Side-chain swaps in a minibinder against carboxymuconolactone decarboxylase

The target is carboxymuconolactone decarboxylase, or possibly one domain of it. The site is a mostly helical surface where nonpolar side chains lie beside several charged and polar ones.

Target sequence: MDNERFERGMEMLARVDGEQGDRVMEALGDVAPDLARLMVEYGFGDVYSRPGLSLKERELITIAALAAKGGCEPQLKVHLHGAMNVGWTREEIVETFLQISVYAGFPAALNAVFAAKAVFAERGSGED

The binder is a helical miniprotein of 90 residues.

Starting sequence: SAADDAALKRALRQLKELAGSEVETVKEAADDAGVGNDELVRELDEAGDEFARKIDDAVDSGLAEEALKELIDASYEYEDKYNAVIDLIQ

This is the structural model for those sequences.
Amino acid sequence: MDNERFERGMEMLARVDGEQGDRVMEALGDVAPDLARLMVEYGFGDVYSRPGLSLKERELITIAALAAKGGCEPQLKVHLHGAMNVGWTREEIVETFLQISVYAGFPAALNAVFAAKAVFAERGSGED
Amino acid sequence: SAADDAALKRALRQLKELAGSEVETVKEAADDAGVGNDELVRELDEAGDEFARKIDDAVDSGLAEEALKELIDASYEYEDKYNAVIDLIQ
Repeated sequence: MDNERFERGMEMLARVDGEQGDRVMEALGDVAPDLARLMVEYGFGDVYSRPGLSLKERELITIAALAAKGGCEPQLKVHLHGAMNVGWTREEIVETFLQISVYAGFPAALNAVFAAKAVFAERGSGED
Repeated sequence: SAADDAALKRALRQLKELAGSEVETVKEAADDAGVGNDELVRELDEAGDEFARKIDDAVDSGLAEEALKELIDASYEYEDKYNAVIDLIQ
């Protein structure tokens, strides 16, 4: 395996997912270290590192895809943190899930909004 | 936080409006297809009303976990009836 893909992937993981990415890697590394390495290399080293779309654009596509697919709540929450890290606002994230209701239906949109509620609470930044 | 809750409640009200618009569109399509009086169209209308009511309940409860679970359940019932009417029209 090419160490360059792994190093590039780890740098990209840190830029996007930050501490949430570290937690995922720690949890997977205990049980499935080869899977954790492949996820970093392919997902972040290869795909997220491609030119043509910004990290901000890529993270929006990622949360929309996970929300529409459904059954991906842990991954969706990690990438909701990532979306906020790369500059998406709470309102823009909610708009994304309103948008997916058109093609993915209302259950997928609502599950995504519920996941966002949990992430917003974890980040603790409200406009009280 | 209060700001996060306000944004989420606003999202739920917008979903309520979108679902209402979808129901009216499907009822118009059923009328155009000559099946507007079918029991499945009535059932969709009822599921849409229940979904809207569960949205209101979730908002009024301050996004209580149990209210959100009931809202999710209502959304699946709505989706089932929506798909049944789409199949009827097609």

Everything said here about binding, structures and outcomes alike, comes from computational prediction and has not been measured. Each trial makes one or more swaps in the parent sequence, meaning the best design so far. All swaps are in the binder, and every residue mentioned with a number of 90 or above belongs to the target.

1. What does F51W/L68V/E79N do to the starting design? Predicted binding is essentially unchanged. On binder helix 2, W51 rests against target F106 and L110 as the phenylalanine does, and on helix 3, N79 keeps the contact with P107. The shorter V68 still reaches F114 but lets go of K117. Elsewhere, binder D5 gains a salt bridge to K117 and L12 meets F114, while I72 leaves L110. Gains and losses may cancel, and the starting design remains the parent sequence.

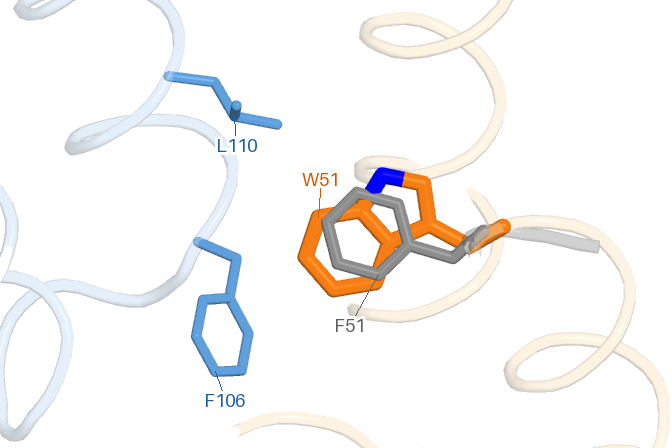
F51W beside target F106 and L110, with the old side chain gray, the new one orange and target residues blue, as in all the close-ups. In every panel, a dashed line is a polar contact in that particular model; some don't hold up in repeat predictions, and the text doesn't count them.

2. How does Y76R, on helix 3, fare? It is predicted to be tolerated, with no gain, and is not kept. The tyrosine lies against target P107 and forms a hydrogen bond with N111. Arginine retains only the P107 contact, which suggests that the hydrogen bond contributes little.

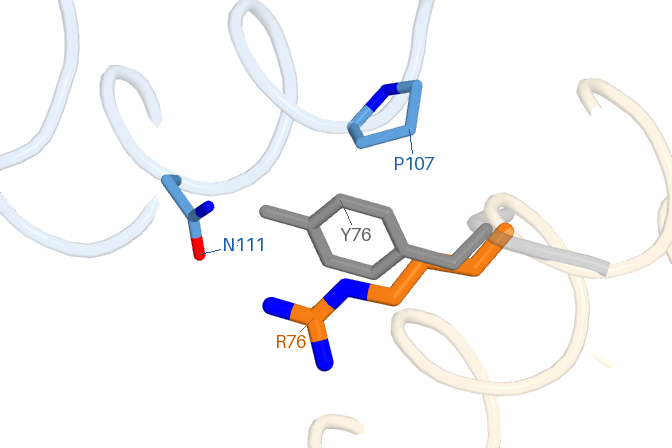
Y76R with target P107 and N111.

3. What follows from S1K/A19R/E22F? Predicted binding is reduced. In the parent sequence, S1 has no lasting contact with the target, while on helix 1, A19 sits against F106 and E22 just grazes it. The variant cannot be placed reliably on the target. A long, charged arginine may suit that aromatic ring poorly, but the three swaps are not tested apart.

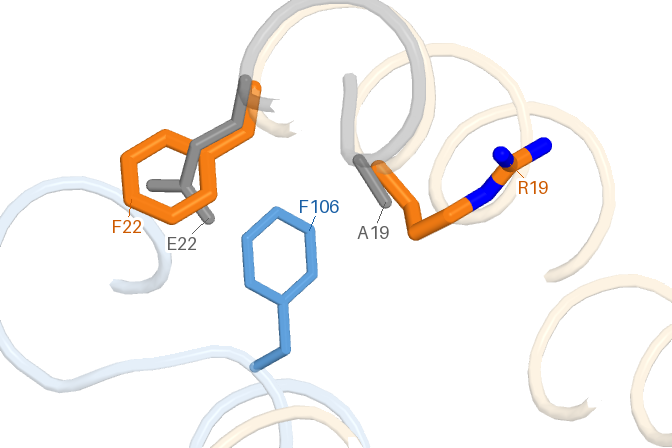
A19R and E22F near target F106.

4. Does Y76F make a difference? Predicted binding stays about the same, and the tyrosine is retained. Removing the hydroxyl removes the hydrogen bond to target N111, while the ring still leans on P107. As in trial 2, the polar link appears dispensable.

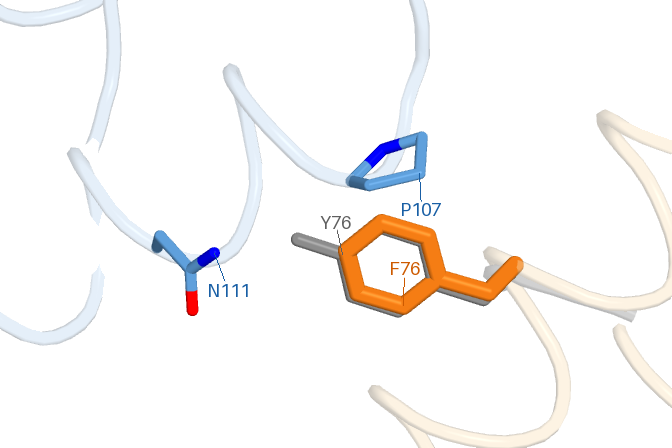
Y76F with target P107 and N111.

5. What is the effect of A3Y/Y76W/Y78K? The combination is predicted to be tolerated, and the parent sequence stands. On helix 1, where A3 has no regular partner, Y3 touches target R90 and hydrogen-bonds to D128. On helix 3, W76 keeps P107 but loses the bond to N111. K78 stays against F106, presumably through the hydrocarbon part of its side chain. The added contacts bring no net benefit.

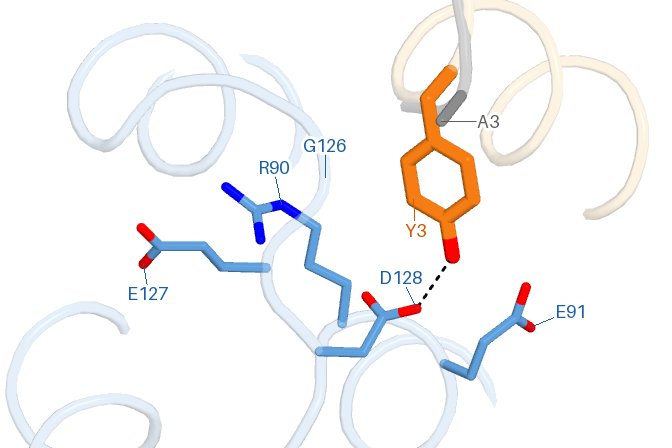
A3Y with target R90, E91 and D128.

6. How does S1T/I72L/S75L compare with the parent sequence? It is predicted to be severely damaging. Before the swaps, I72 and S75 on helix 3 meet target L110 and P107 respectively, and S1 makes no stable contact. Afterwards, no dependable bound arrangement emerges. Leucine may be too large for the space serine occupies against the proline, although this trial cannot single out one swap.

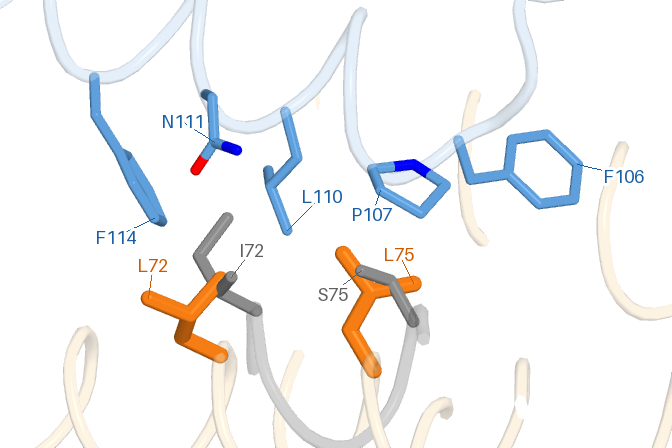
S75L and I72L among target F106, P107, L110, N111 and F114.

7. What happens with S75Y/E79W? Predicted binding is greatly reduced. S75 and E79, one turn apart on helix 3, both lie against target P107, and with two large aromatic rings in their place the binder's position becomes uncertain. A rigid proline can do little to make room, so crowding is a plausible cause.

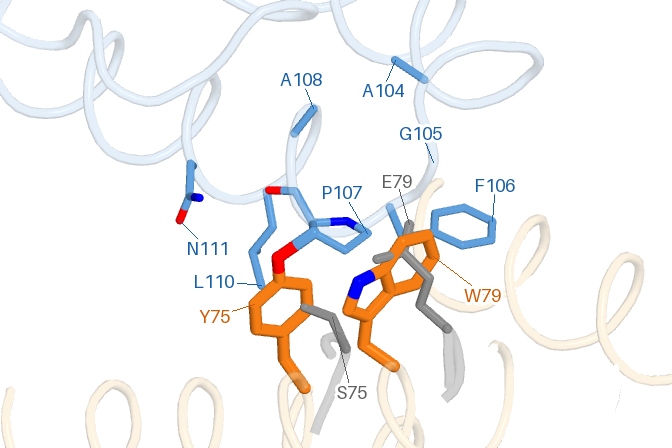
S75Y and E79W around target P107 and its neighbors, including F106 and L110.

8. Where does L18K/E79F leave the design? The pair is predicted to diminish binding. L18 on helix 1 normally covers target F106, and E79 touches P107, but the variant yields no trustworthy complex. Putting a charge where leucine meets an aromatic ring may be costly, as may the bulk of F79. Either or both could be responsible.

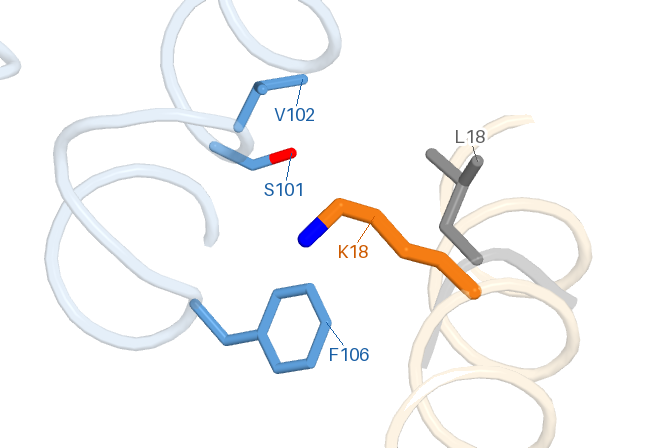
L18K with target S101, V102 and F106.

9. What comes of D4T, near the start of helix 1? Predicted binding is unchanged, and the swap is not carried forward. Aspartate forms a salt bridge with target R90, whereas threonine rests against F120. The position seems able to trade a charge pair for a small packing contact at little cost.

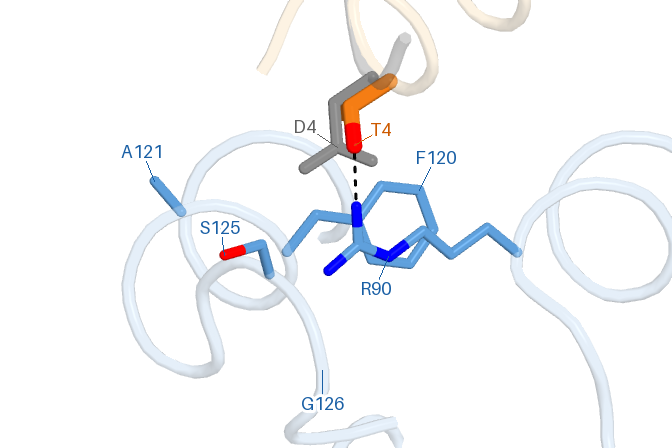
D4T with target R90, F120 and A121.

10. How does the design respond to A2R/E22W/I72Y? These swaps are predicted to be damaging. In the parent sequence, A2 has no consistent contact, E22 only brushes target F106, and I72 sits on L110. The variant has no reliable placement from which to read new contacts. Large rings at 22 or 72 might obstruct the fit, but the cause is unresolved.

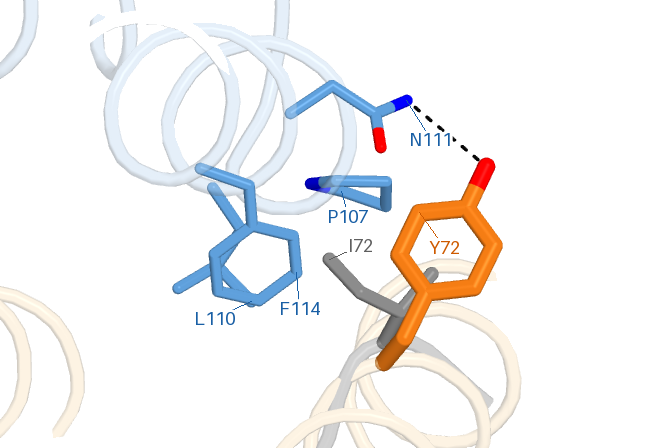
I72Y with target P107, L110, N111 and F114.

11. Does A2K alter the picture? It leaves predicted binding unchanged and is set aside. Neither alanine nor lysine at this end of helix 1 engages the target steadily, so the added charge probably has little to act on.

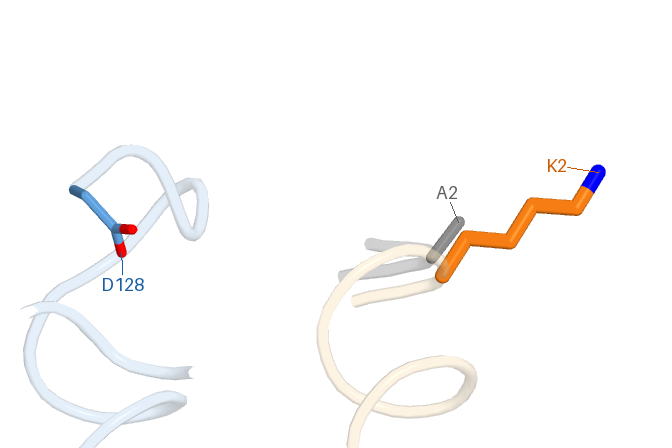
A2K with target D128.

12. What results from D4L/S75N? The pair is predicted to diminish binding sharply. The parent sequence pairs D4 with target R90 and sets S75 against P107, whereas the variant finds no convincing position. Since position 4 accepts threonine, and earlier variants that enlarge position 75 also do very poorly, suspicion falls on S75N, without proof.

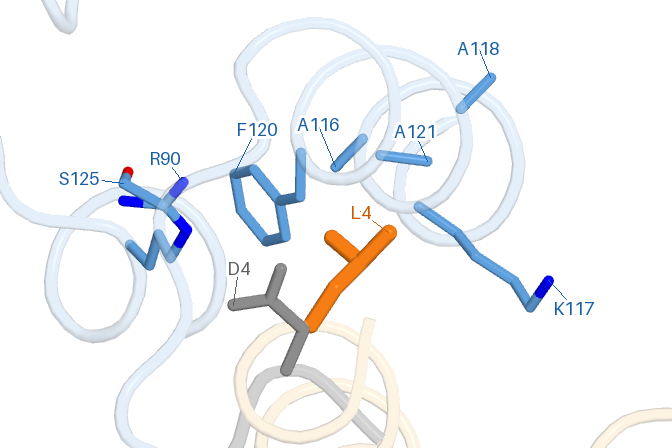
D4L, with the variant laid onto the earlier design's pose, near target R90, K117, F120 and A121.

13. How does D4I/I72L fare? Predicted binding is improved, and this variant becomes the parent sequence. I4 gives up the salt bridge to target R90 and nestles against F120 and A121, nonpolar partners that suit isoleucine. At position 72, the differently branched leucine shifts the contact from L110 to N111. Neither swap can claim the gain alone, but I72L now looks an unlikely cause of the loss in trial 6.

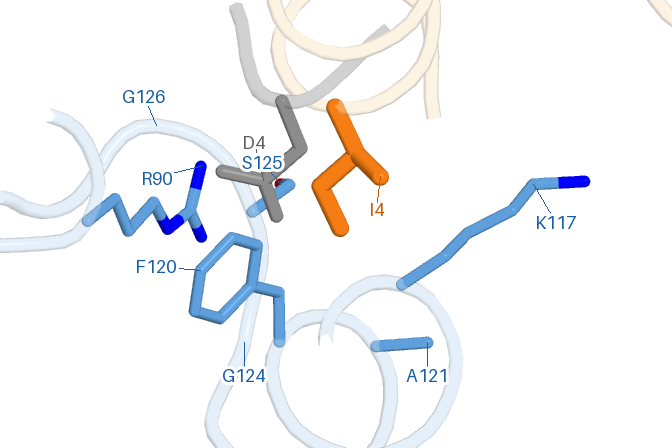
D4I with target R90, K117, F120 and A121.

14. What does A19L do on helix 1? It is predicted to be tolerated without benefit, so alanine stays. Both side chains touch target F106. There seems to be room for a larger nonpolar residue here, but the extra carbons find no additional partner.

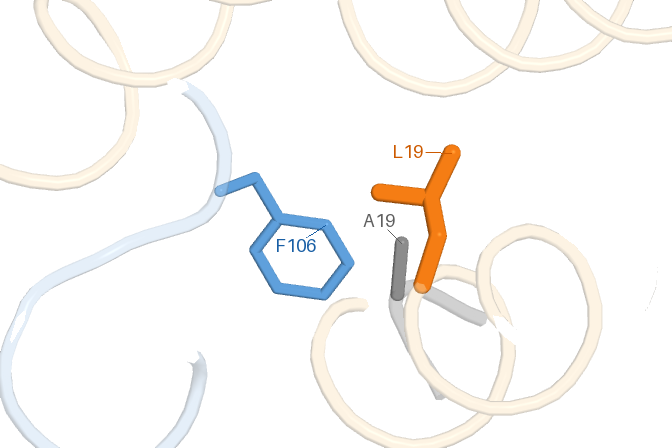
A19L beside target F106.

15. What is the effect of S75D? Predicted binding is drastically reduced. Serine fits against target P107, and with aspartate the binder can no longer be positioned with confidence. Here a single swap accounts for the loss. Burying a carboxylate is probably costly, but variants carrying uncharged leucine, tyrosine or asparagine also do very poorly, so lack of space is the simplest shared explanation.

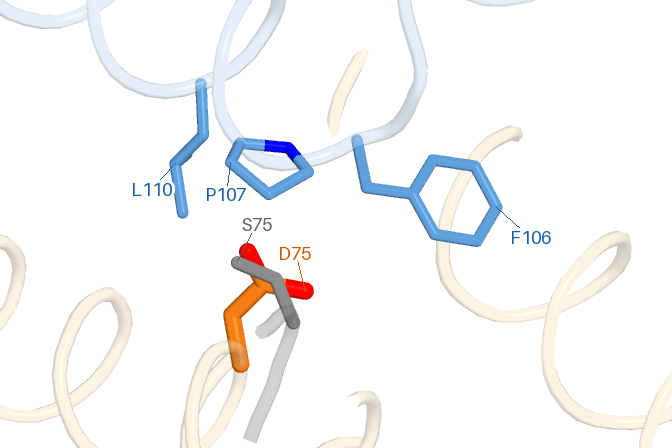
S75D with target F106, P107 and L110.

16. Does A7L, on helix 1, make a difference? It is predicted to boost binding strongly and joins the parent sequence. Alanine makes no sustained contact, whereas leucine reaches target R90, E91 and V94. It probably fills vacant space over the valine and the hydrocarbon stems of the two charged residues, which can offer nonpolar surface despite their charged tips.

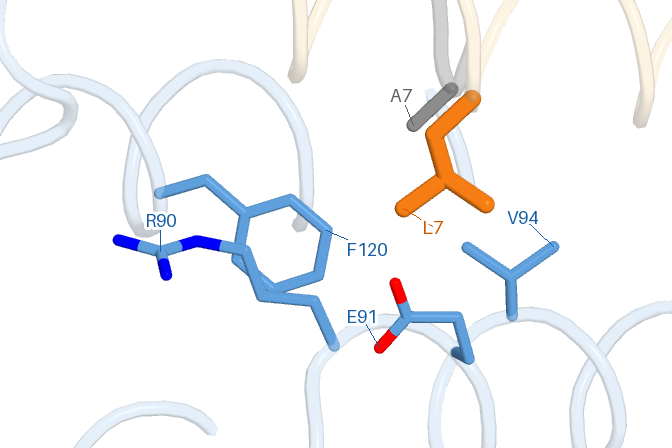
A7L with target R90, E91, V94 and F120.

17. What follows from Y76K/Y78I? The pair is predicted to be damaging. K76 keeps target P107 but loses the hydrogen bond to N111, and I78 only skims F106, where tyrosine makes full contact. Binder L18 also loses F106, although L72 gains P107 and S75 gains F106. Because other swaps at 76 drop the hydrogen bond harmlessly, poorer coverage of F106 is the likelier explanation.

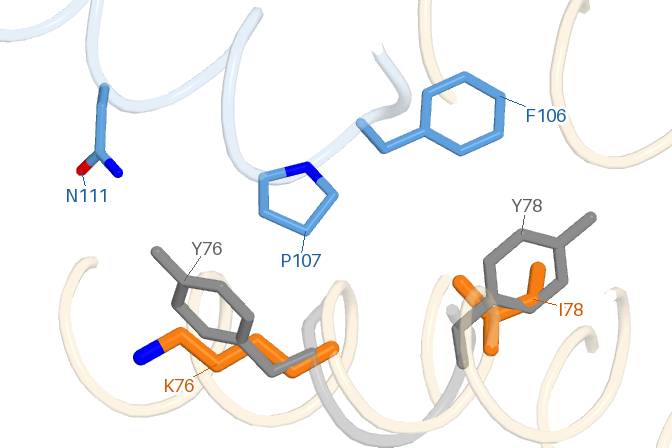
Y76K and Y78I with target F106, P107 and N111.

18. How does I4N/L7I/L12I, all on helix 1, compare with the parent sequence? Predicted binding is about the same, and none of the swaps is kept. N4 stays against target F120 and adds hydrogen bonds to R90 and to the backbone of F120 and G124. I7 retains leucine's partners, R90, E91 and V94, while position 12 exchanges a glancing contact with L110 for one with V113. Binder L8, A11 and L68 pick up F120, V94 and K117 respectively. The contacts do not explain why these additions bring no gain.

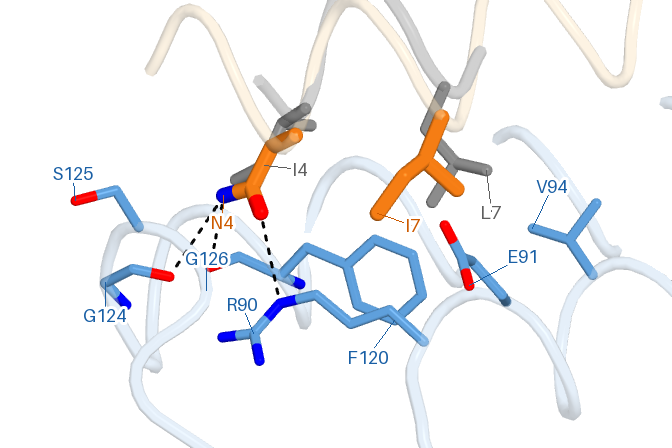
I4N and L7I with target R90, E91, V94, F120 and G124.

19. What happens with I4D/L8I/L18M? The combination is predicted to be advantageous and becomes the parent sequence. Position 4 leaves target F120 and regains the salt bridge to R90. I8 keeps leucine's contact with K117 and adds V113, the flexible M18 takes over leucine's place on F106, and binder L68 gains contact with K117. A closer fit along helix 1 may be responsible, but the share of each swap is unknown.

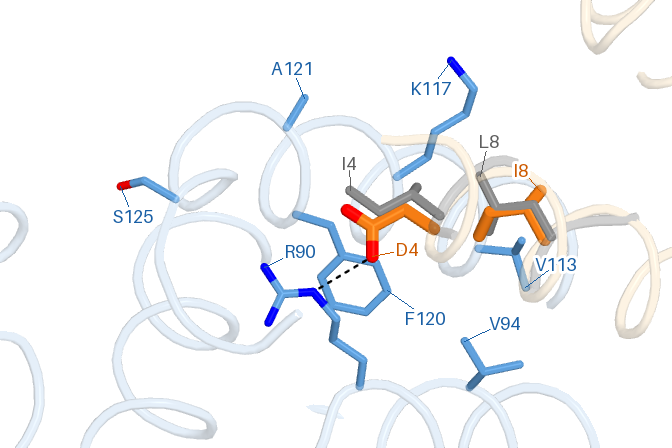
L8I and I4D with target R90, V113, K117 and F120.

The best design overall is the variant from trial 19. It differs from the start by A7L/L8I/L18M/I72L, with position 4 back at aspartate. Its predicted binding is greatly improved over the start, and its interface is modelled with confidence.

Final sequence: SAADDALIKRALRQLKEMAGSEVETVKEAADDAGVGNDELVRELDEAGDEFARKIDDAVDSGLAEEALKELLDASYEYEDKYNAVIDLIQ

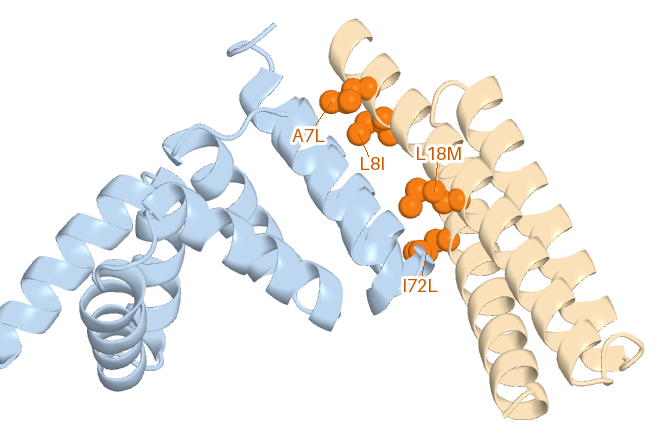
The whole final complex, with the target pale blue, the binder pale orange and the side chains that differ from the start as orange spheres.

The predictions favor a binder that surrounds target F106, P107 and L110 with mostly nonpolar side chains. Binder L15, M18, A19, F51 and Y78 gather around F106, while L15, F51 and L71 cover L110, and S75, Y76 and E79 meet P107. Position 75 is best left as the small serine, and leucine at 72, beside N111, is part of the favored combination.

Along helix 1, the clearest predicted gain comes from leucine at position 7 against target R90, E91 and V94, where isoleucine also appears acceptable. Aliphatic residues at 8, 63 and 68 cover the stretch formed by V113, F114 and K117. Position 4 can work through either R90 or F120, and position 76 accepts other aromatics or arginine without its hydrogen bond.

Above all, the predictions argue against a larger or charged side chain at 75. Less certainly, because these swaps come in combinations, they disfavor positive charge at 18 or 19, large rings at 22, 72 or 79, and a residue at 78 too short to lie against target F106.